Shaping a helical minibinder against integration host factor subunit alpha

A phenylalanine juts from one helix of integration host factor subunit alpha, a bacterial DNA-bending protein, into a stretch of nonpolar surface bordered by charged side chains. This surface is the target of a 94-residue helical minibinder. None of the designs here has been made or assayed, so every structure and every effect on binding is a prediction.

Target sequence: MALTKAEMSEYLFDKLGLSKRDAKELVELFFEEIRRALENGEQVKLSGFGNFDLRDKNQRPGRNPKTGEDIPITARRVVTFRPGQKLKSRVENASPKDE

Starting binder: GEEEDDFLLFFLFGLGARVFRRKARKVEELLERRGGKDERARRIVRKMRARSRKVYELGQESPEAAEPALIWFLRALLALSRIRRQVEREIEEE

In silico complex, binder last:
């Protein structure tokens, strides 16, 4: 089962008693913030959860796999997620048999 | 389960705090540009921002603290949205 925006909205609805409309709007606001921050080159640090970090990759040699033509791989910014220590500990201590 | 609930709780708590901080800053900047108009709204936003720092610090300590902190941020975001819309309406009427 994948965690979805709808499931997050139901969590907020259950916890706050918000209308489903308000809960949905808040979830959309949350994901828009992640999108906006990353597009603007900002890291997203979520205490107790993890960080969305940005790394620059240098231009480097490459090759078109279909034609064999030499085509440089352009420099670009890459997004990575780095779980925080608390999340790592929970994952490492989880029992696969309890799935 | 409870472990999945804690994971989602801290995810939402962290995002809620971040969104509130950015939005509250924008609303306070809007109010400052009004040159003293809407003084009551300005005081409310400043109080919300000051309290939000303490709420954030407390919510980081445990899941038991994070849940009421999340609730606070979500209610604060809704209140902030109402303030922003009221001020923007007043600007259009001027």
């Amino acid at each position: 089962m994948a965690l979805t925006k709808a499931e997050m909205s139901e969590y907020l609805f259950d916890k706050l008693g918000l209308s489903k409309r308000d809960a949905k709007e808040l979830v959309e606001l949350f994901f828009e913030e992640i999108r906006r921050a990353l597009e603007n080159g900002e890291q997203v640090k979520l205490s107790g959860f993890g960080n969305f970090d940005l790394r620059d990759k240098n231009q480097r040699p490459g090759r078109n796999p279909k034609t064999g033509e030499d085509i440089p791989i352009t420099a670009r910014r890459v997004v990575t997620f780095r779980p925080g220590q608390k999340l790592k500990s929970r994952v490492e201590n989880a029992s696969p048999k309890d799935e | 389960g409870e472990e999945e609930d804690d994971f989602l709780l801290f995810f939402l708590f962290g995002l809620g705090a971040r969104v509130f901080r950015r939005k509250a800053r924008k609303v306070e900047e809007l109010l400052e540009r009004r040159g003293g108009k809407d003084e009551r709204a300005r005081r409310i936003v400043r109080k919300m921002r000051a309290r939000s720092r303490k709420v954030y610090e407390l919510g980081q300590e445990s899941p038991e603290a994070a849940e009421p902190a999340l609730i606070w941020f979500l209610r604060a975001l809704l209140a902030l949205s109402r303030i922003r819309r009221q001020v923007e309406r007043e600007i259009e009427e001027e």

The phenylalanine is target Phe30, and the starting binder covers it with helices 1 and 3. Each mutant is compared with the reference, the best design up to that point. Substitutions are always in the binder, and the residues named as their contacts are the target's.

The first mutant combines L15K, G16S and R22K. Binder Leu15 packs against Phe30, Ile34 and Leu46, binder Gly16 grazes Phe30, and binder Arg22 forms a salt bridge with Glu33. Given these substitutions, the binder is predicted to bind the target far worse. No reliable pose emerges. Burying a lysine among three nonpolar side chains is the most plausible cause, though the three changes are not separated.

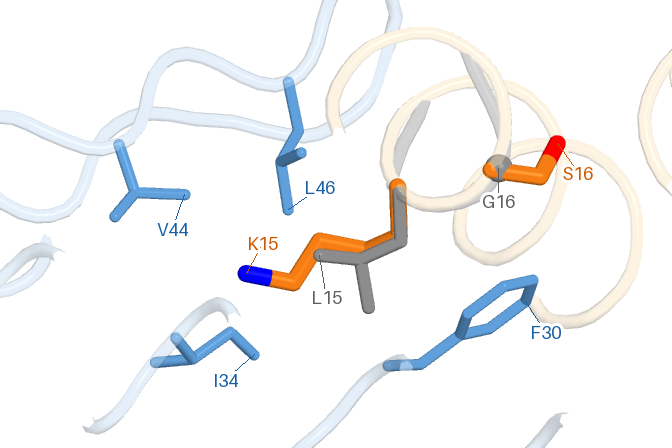
L15K and G16S, laid onto the reference pose, near target Phe30, Ile34 and Leu46, with old side chains gray, new ones orange and target residues blue. In every panel, a dashed line is a polar contact in that particular model; the text counts only contacts that most of the models share.

Next comes L70F, in helix 3, where the leucine only brushes Tyr11 and Leu12 of the target. With this substitution, the binder is predicted to bind less readily. The mutant cannot be placed with confidence, so contacts offer no explanation. A rigid ring may fit poorly where the smaller leucine sits.

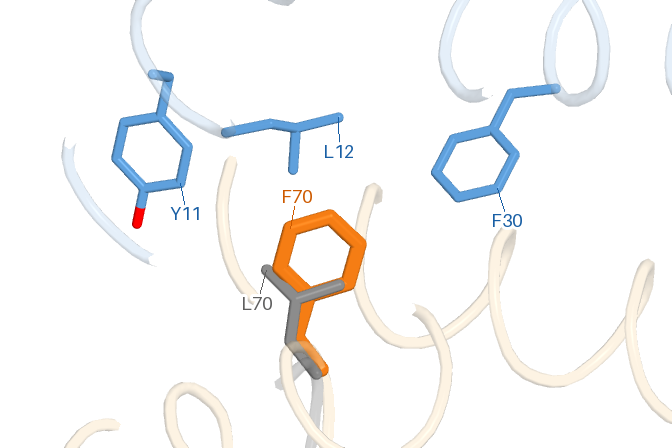
L70F, laid onto the reference pose, beside target Tyr11, Leu12 and Phe30.

D6Y, L12F and E67D are tried together. Binder Leu12 packs on Tyr11 and Phe30, while binder Asp6 and Glu67 lie just within reach of Arg90 and Lys15, respectively. Engineered into the reference, the substitutions are computed to loosen binding. The pose is again uncertain. Position 12 is the most engaged of the three, and a ring there may crowd the target's two aromatic side chains.

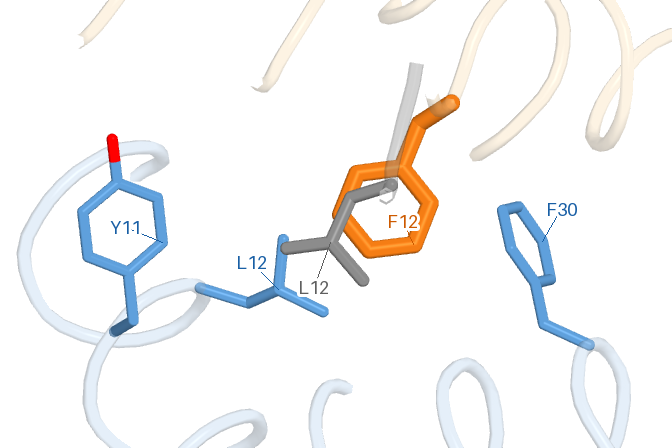
L12F with target Tyr11, Leu12 and Phe30.

S81R replaces a helix 3 serine that has no lasting contact with the target. It makes for a better binder in the prediction. The arginine forms salt bridges with Asp22 and Glu25 and packs against the latter. Its length and positive charge apparently let it use an acidic patch that serine cannot reach. This mutant becomes the reference.

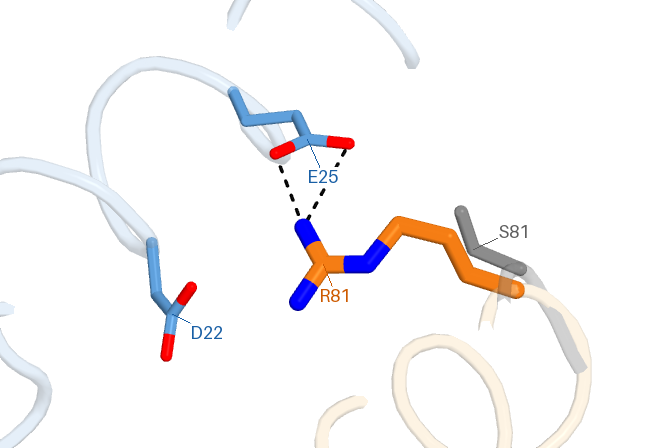
S81R with target Asp22 and Glu25.

The next mutant carries F7M, G14K and E92A. Binder Phe7 rests on Leu87 and Arg90, binder Gly14 lies at the fringe of Leu46, and binder Glu92 has no steady partner. With all three, the binder is expected to bind far worse. No trustworthy pose is found, and this result alone cannot assign the blame.

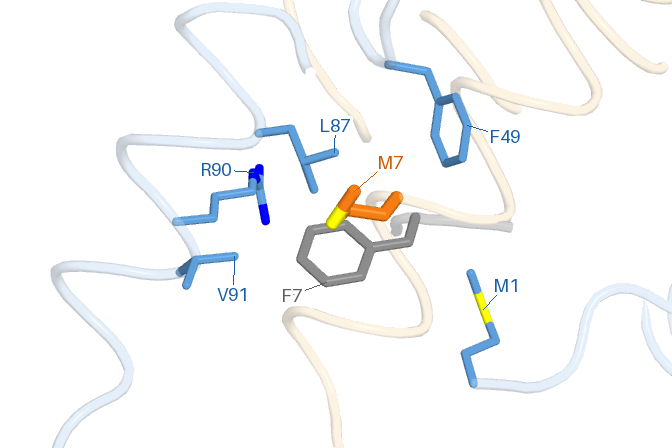
F7M, laid onto the reference pose, near target Phe49, Leu87 and Arg90.

F7M is then made alone, removing the ring that rests on Leu87 and Arg90. The binder is expected to bind about as before. Methionine packs on Phe49 and Leu87, suggesting that a flexible nonpolar chain can stand in for the ring. The reference keeps its phenylalanine.

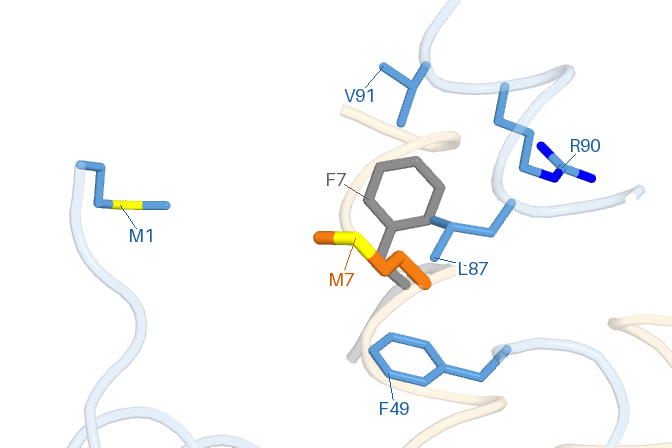
F7M with target Phe49, Leu87 and Arg90.

G14K is also made alone, adding a long side chain where glycine skims Leu46. Engineered into the reference, it greatly loosens predicted binding. The lysine hydrogen-bonds to Ser47, but binder Phe10 leaves Gly48, binder Phe11 leaves Leu3, and binder Asp5 loses its salt bridge with Lys15. In this background, making room for lysine seems to displace helix 1, which could also account for the preceding triple mutant.

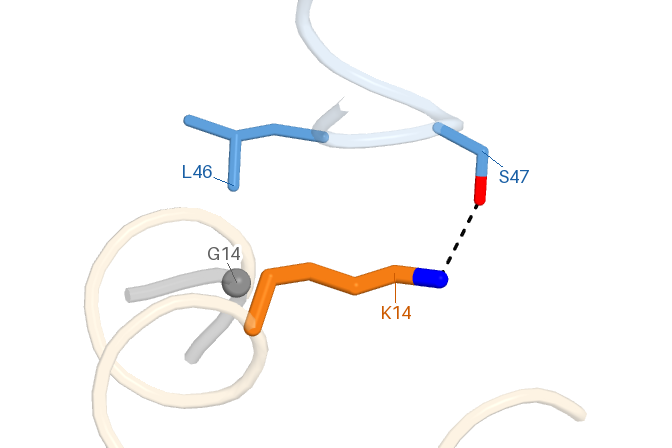
G14K with target Leu46 and Ser47.

F10Y, L12N and L78R each add polarity. Binder Phe10 lies on Gly48, binder Leu12 on Met8, Tyr11 and Phe30, and binder Leu78 on Asp22. Together they make for a much worse binder in the calculation, with no dependable pose. Asparagine is the leading suspect, since its amide would shed water to enter a largely nonpolar pocket.

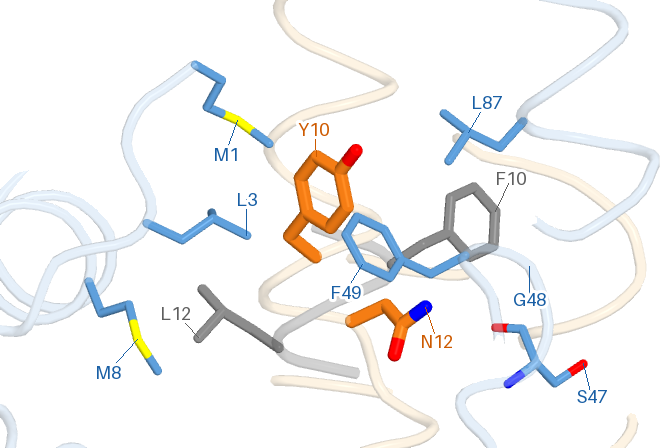
F10Y and L12N, laid onto the reference pose, near target Met8, Gly48 and Phe49.

L8M, R18W and L77F come next. Binder Leu8 packs on Tyr11 and binder Leu77 on Leu26. Binder Arg18 packs on Glu33 and Val44, forms salt bridges with Glu33 and Glu42, and hydrogen-bonds to the backbone of Gln43. Given these substitutions, the binder is predicted to bind better.

Tryptophan gives up the polar bonds but spreads across Glu33, Ile34, Ala37, Val44 and Leu46. Methionine touches Glu7, Met8 and Tyr11, and the new phenylalanine meets Leu29 and Phe30. Broader nonpolar burial probably outweighs the lost salt bridges, although no single substitution can be credited. All three enter the reference.

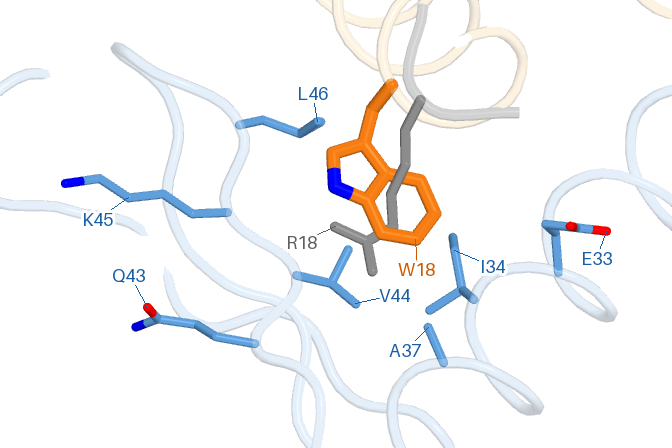
R18W with target Glu33, Ile34, Ala37, Val44 and Leu46.

F7M now joins A65G and L74R. Binder Phe7 by this stage contacts Met1, Leu3, Phe49 and Leu87, binder Ala65 has no steady contact, and binder Leu74 packs on Phe30. So altered, the binder is predicted to bind far less readily. Arginine turns toward Leu18 and a salt bridge with Asp22, while methionine only grazes Leu87, Arg90 and Val91. Losing packing at both sites probably costs more than the charge pair returns, and glycine may also weaken helix 3.

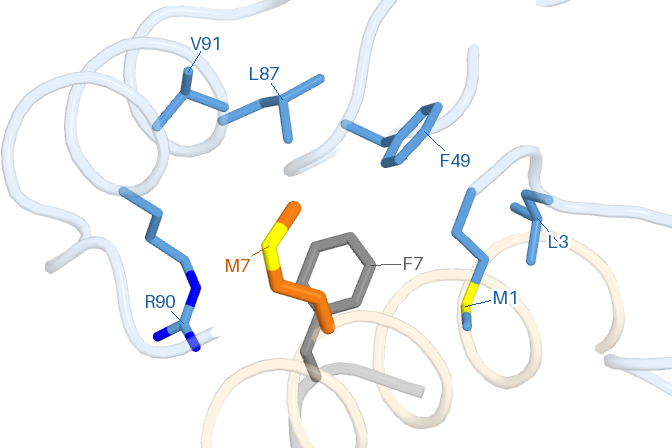
F7M with target Met1, Leu3, Phe49 and Leu87.

L15Y, V19I and R22L alter successive turns of helix 1. Binder Leu15 sits against Phe30, Ile34 and Leu46, binder Val19 against Phe30 and Glu33, and binder Arg22 pairs with Glu33 and Glu42. Built into the reference, the substitutions are expected to loosen binding sharply. The complex has no convincing pose. Two larger side chains may overfill the space around Phe30, and leucine cannot replace the salt bridges.

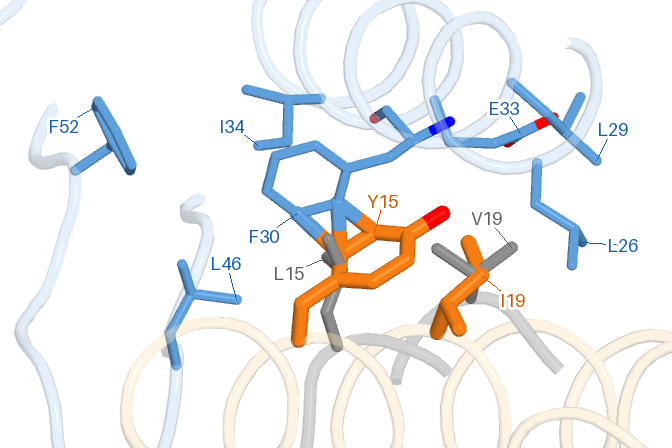
L15Y and V19I with target Phe30, Glu33, Ile34 and Leu46.

W18F, R22Q and K23V act on the same region. Binder Trp18 covers the patch around Ile34 and Val44, binder Arg22 pairs with Glu33 and Glu42, and binder Lys23 pairs with Glu33. The set makes for a far worse predicted binder. The smaller ring keeps Ile34, Ala37 and Val44 but loses Glu33 and Leu46. Glutamine hydrogen-bonds to Glu42, and valine merely packs on Glu33. Reduced coverage and the loss of both positive charges probably contribute.

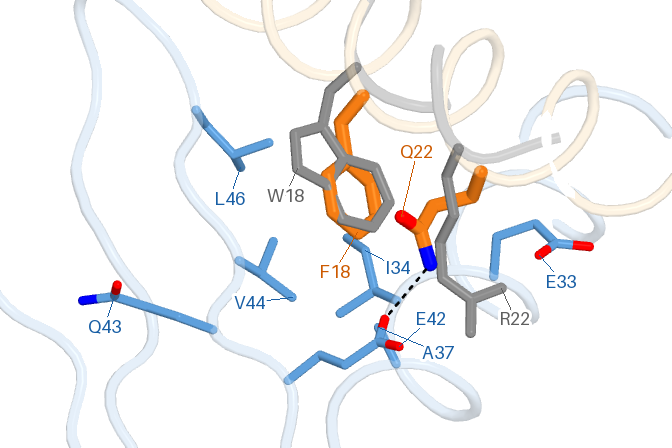
W18F and R22Q with target Glu33, Ile34, Glu42, Val44 and Leu46.

Another mutant combines F11Y, E67R and I71R. Binder Phe11 is enclosed by Leu3, Met8, Leu46, Phe49, Phe52 and Phe81, while binder Glu67 and Ile71 both pack on Leu16. With these substitutions, the binder is predicted to bind worse. Tyrosine keeps the pocket contacts except Phe81. Both arginines still touch Leu16, and the one at position 71 hydrogen-bonds to its backbone. A hydroxyl in so nonpolar a pocket is a reasonable suspect, as are two new positive charges close together.

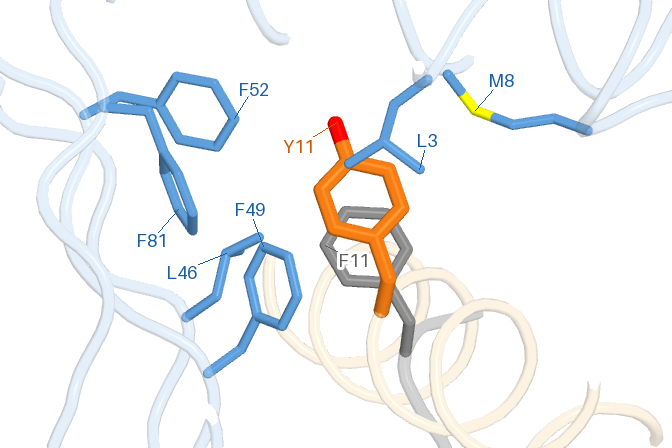
F11Y with target Leu3, Met8, Leu46, Phe49, Phe52 and Phe81.

D5E, L9H and L74F follow. Binder Asp5 pairs with Lys15, binder Leu9 packs on Tyr11, and binder Leu74 on Phe30. Carrying these changes, the binder is modelled to bind less readily. Glutamate loses the salt bridge despite keeping the charge. Histidine packs on and hydrogen-bonds to Tyr11, and phenylalanine reaches Leu12, Leu26 and Phe30. These gains do not explain the decline, which may reflect the lost charge pair or a poorer fit.

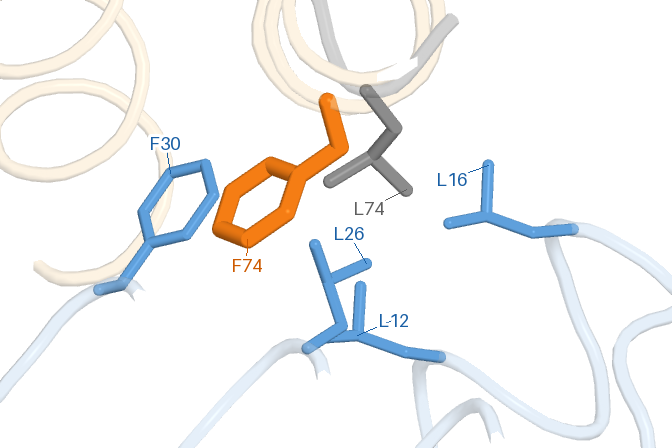
L74F with target Leu12, Leu16, Leu26 and Phe30.

D5V, F7I and L15V each introduce a beta-branched side chain. They replace the partner of Lys15, the ring touching Met1, Leu3, Phe49 and Leu87, and the leucine against Phe30, Ile34 and Leu46. In the reference, they are computed to loosen binding. The salt bridge disappears and isoleucine retains only Leu87, although valine at position 15 keeps all three neighbors. Lost contacts near the start of helix 1 are a likely cause, perhaps compounded by valine's modest helix propensity.

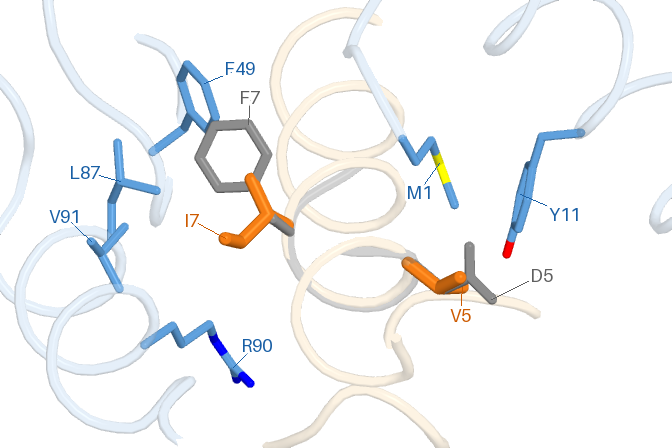
F7I and D5V, with the reference laid onto the new pose, near target Met1, Tyr11, Phe49 and Leu87.

D5H, M8Q and L9N also change the start of helix 1. Binder Asp5 pairs with Lys15, binder Met8 packs on Glu7, Met8 and Tyr11 of the target, and binder Leu9 on Tyr11. The combination makes for a much worse binder in the prediction. Histidine packs on Tyr11 and asparagine hydrogen-bonds to it, but the salt bridge is gone and glutamine hardly engages the target. Binder Phe11 also loses Leu3 and Phe81, suggesting that the nonpolar side chains here help to seat it.

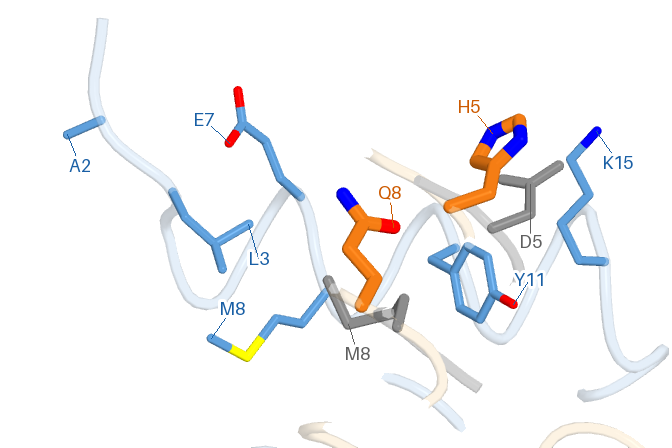
M8Q and D5H with target Glu7, Met8, Tyr11 and Lys15.

F7M and G14K return, this time with K26R. Binder Phe7 packs on Met1, Leu3, Phe49 and Leu87, binder Gly14 skims Leu46, and binder Lys26 grazes Asn40 and Glu42. Given these substitutions, the binder is expected to bind better. Methionine packs on Met1, Leu87 and Arg90, lysine lies against Phe49 and hydrogen-bonds to the backbone of Ser47, and arginine only brushes Asn40.

G14K fared badly before, both alone and alongside F7M, so its effect appears to depend on context. The intervening L8M, R18W and L77F may seat the binder so that lysine fits, but a contribution from K26R cannot be excluded. All three new substitutions are kept.

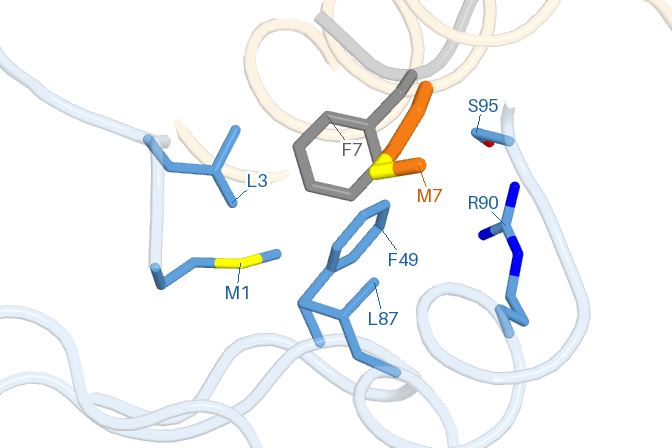
F7M with target Met1, Leu3, Phe49, Leu87 and Arg90.

This mutant is the best design overall. It carries F7M, L8M, G14K, R18W, K26R, L77F and S81R, has a confidently modelled interface, and is predicted to bind far better than the starting binder.

Final binder: GEEEDDMMLFFLFKLGAWVFRRKARRVEELLERRGGKDERARRIVRKMRARSRKVYELGQESPEAAEPALIWFLRAFLALRRIRRQVEREIEEE

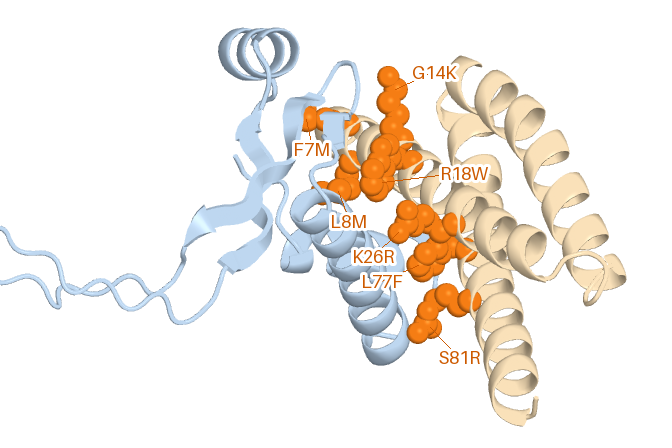
The final complex, with the target pale blue, the binder pale orange and side chains that differ from the start as orange spheres.

The predictions favor a continuous nonpolar face on helix 1. Binder Phe11 fills the pocket lined by target Phe49, Phe52 and Phe81, binder Leu15 and Val19 cover Phe30, and binder Trp18 spans Ile34 to Leu46. Binder positions 8, 9 and 12 suit methionine or leucine around target Tyr11, and position 7 accepts phenylalanine or methionine. From helix 3, binder Leu74 and Phe77 extend the cover over target Leu26, Leu29 and Phe30.

Charge is favored at the rim, where binder Asp5 meets Lys15 and binder Arg22, Lys23 and Arg25 face Glu33 or Glu42. Arginine at position 81 gives the only predicted gain traced to a single substitution, although in the final model it packs on Leu29 instead of keeping its salt bridges. Lysine at position 14 is favored only in the final background.

The predictions argue against polar side chains in the nonpolar face, larger rings at positions 12, 15 and 70, and removal of the rim charges. Most of these cautions rest on combined substitutions, so they describe regions more securely than single residues.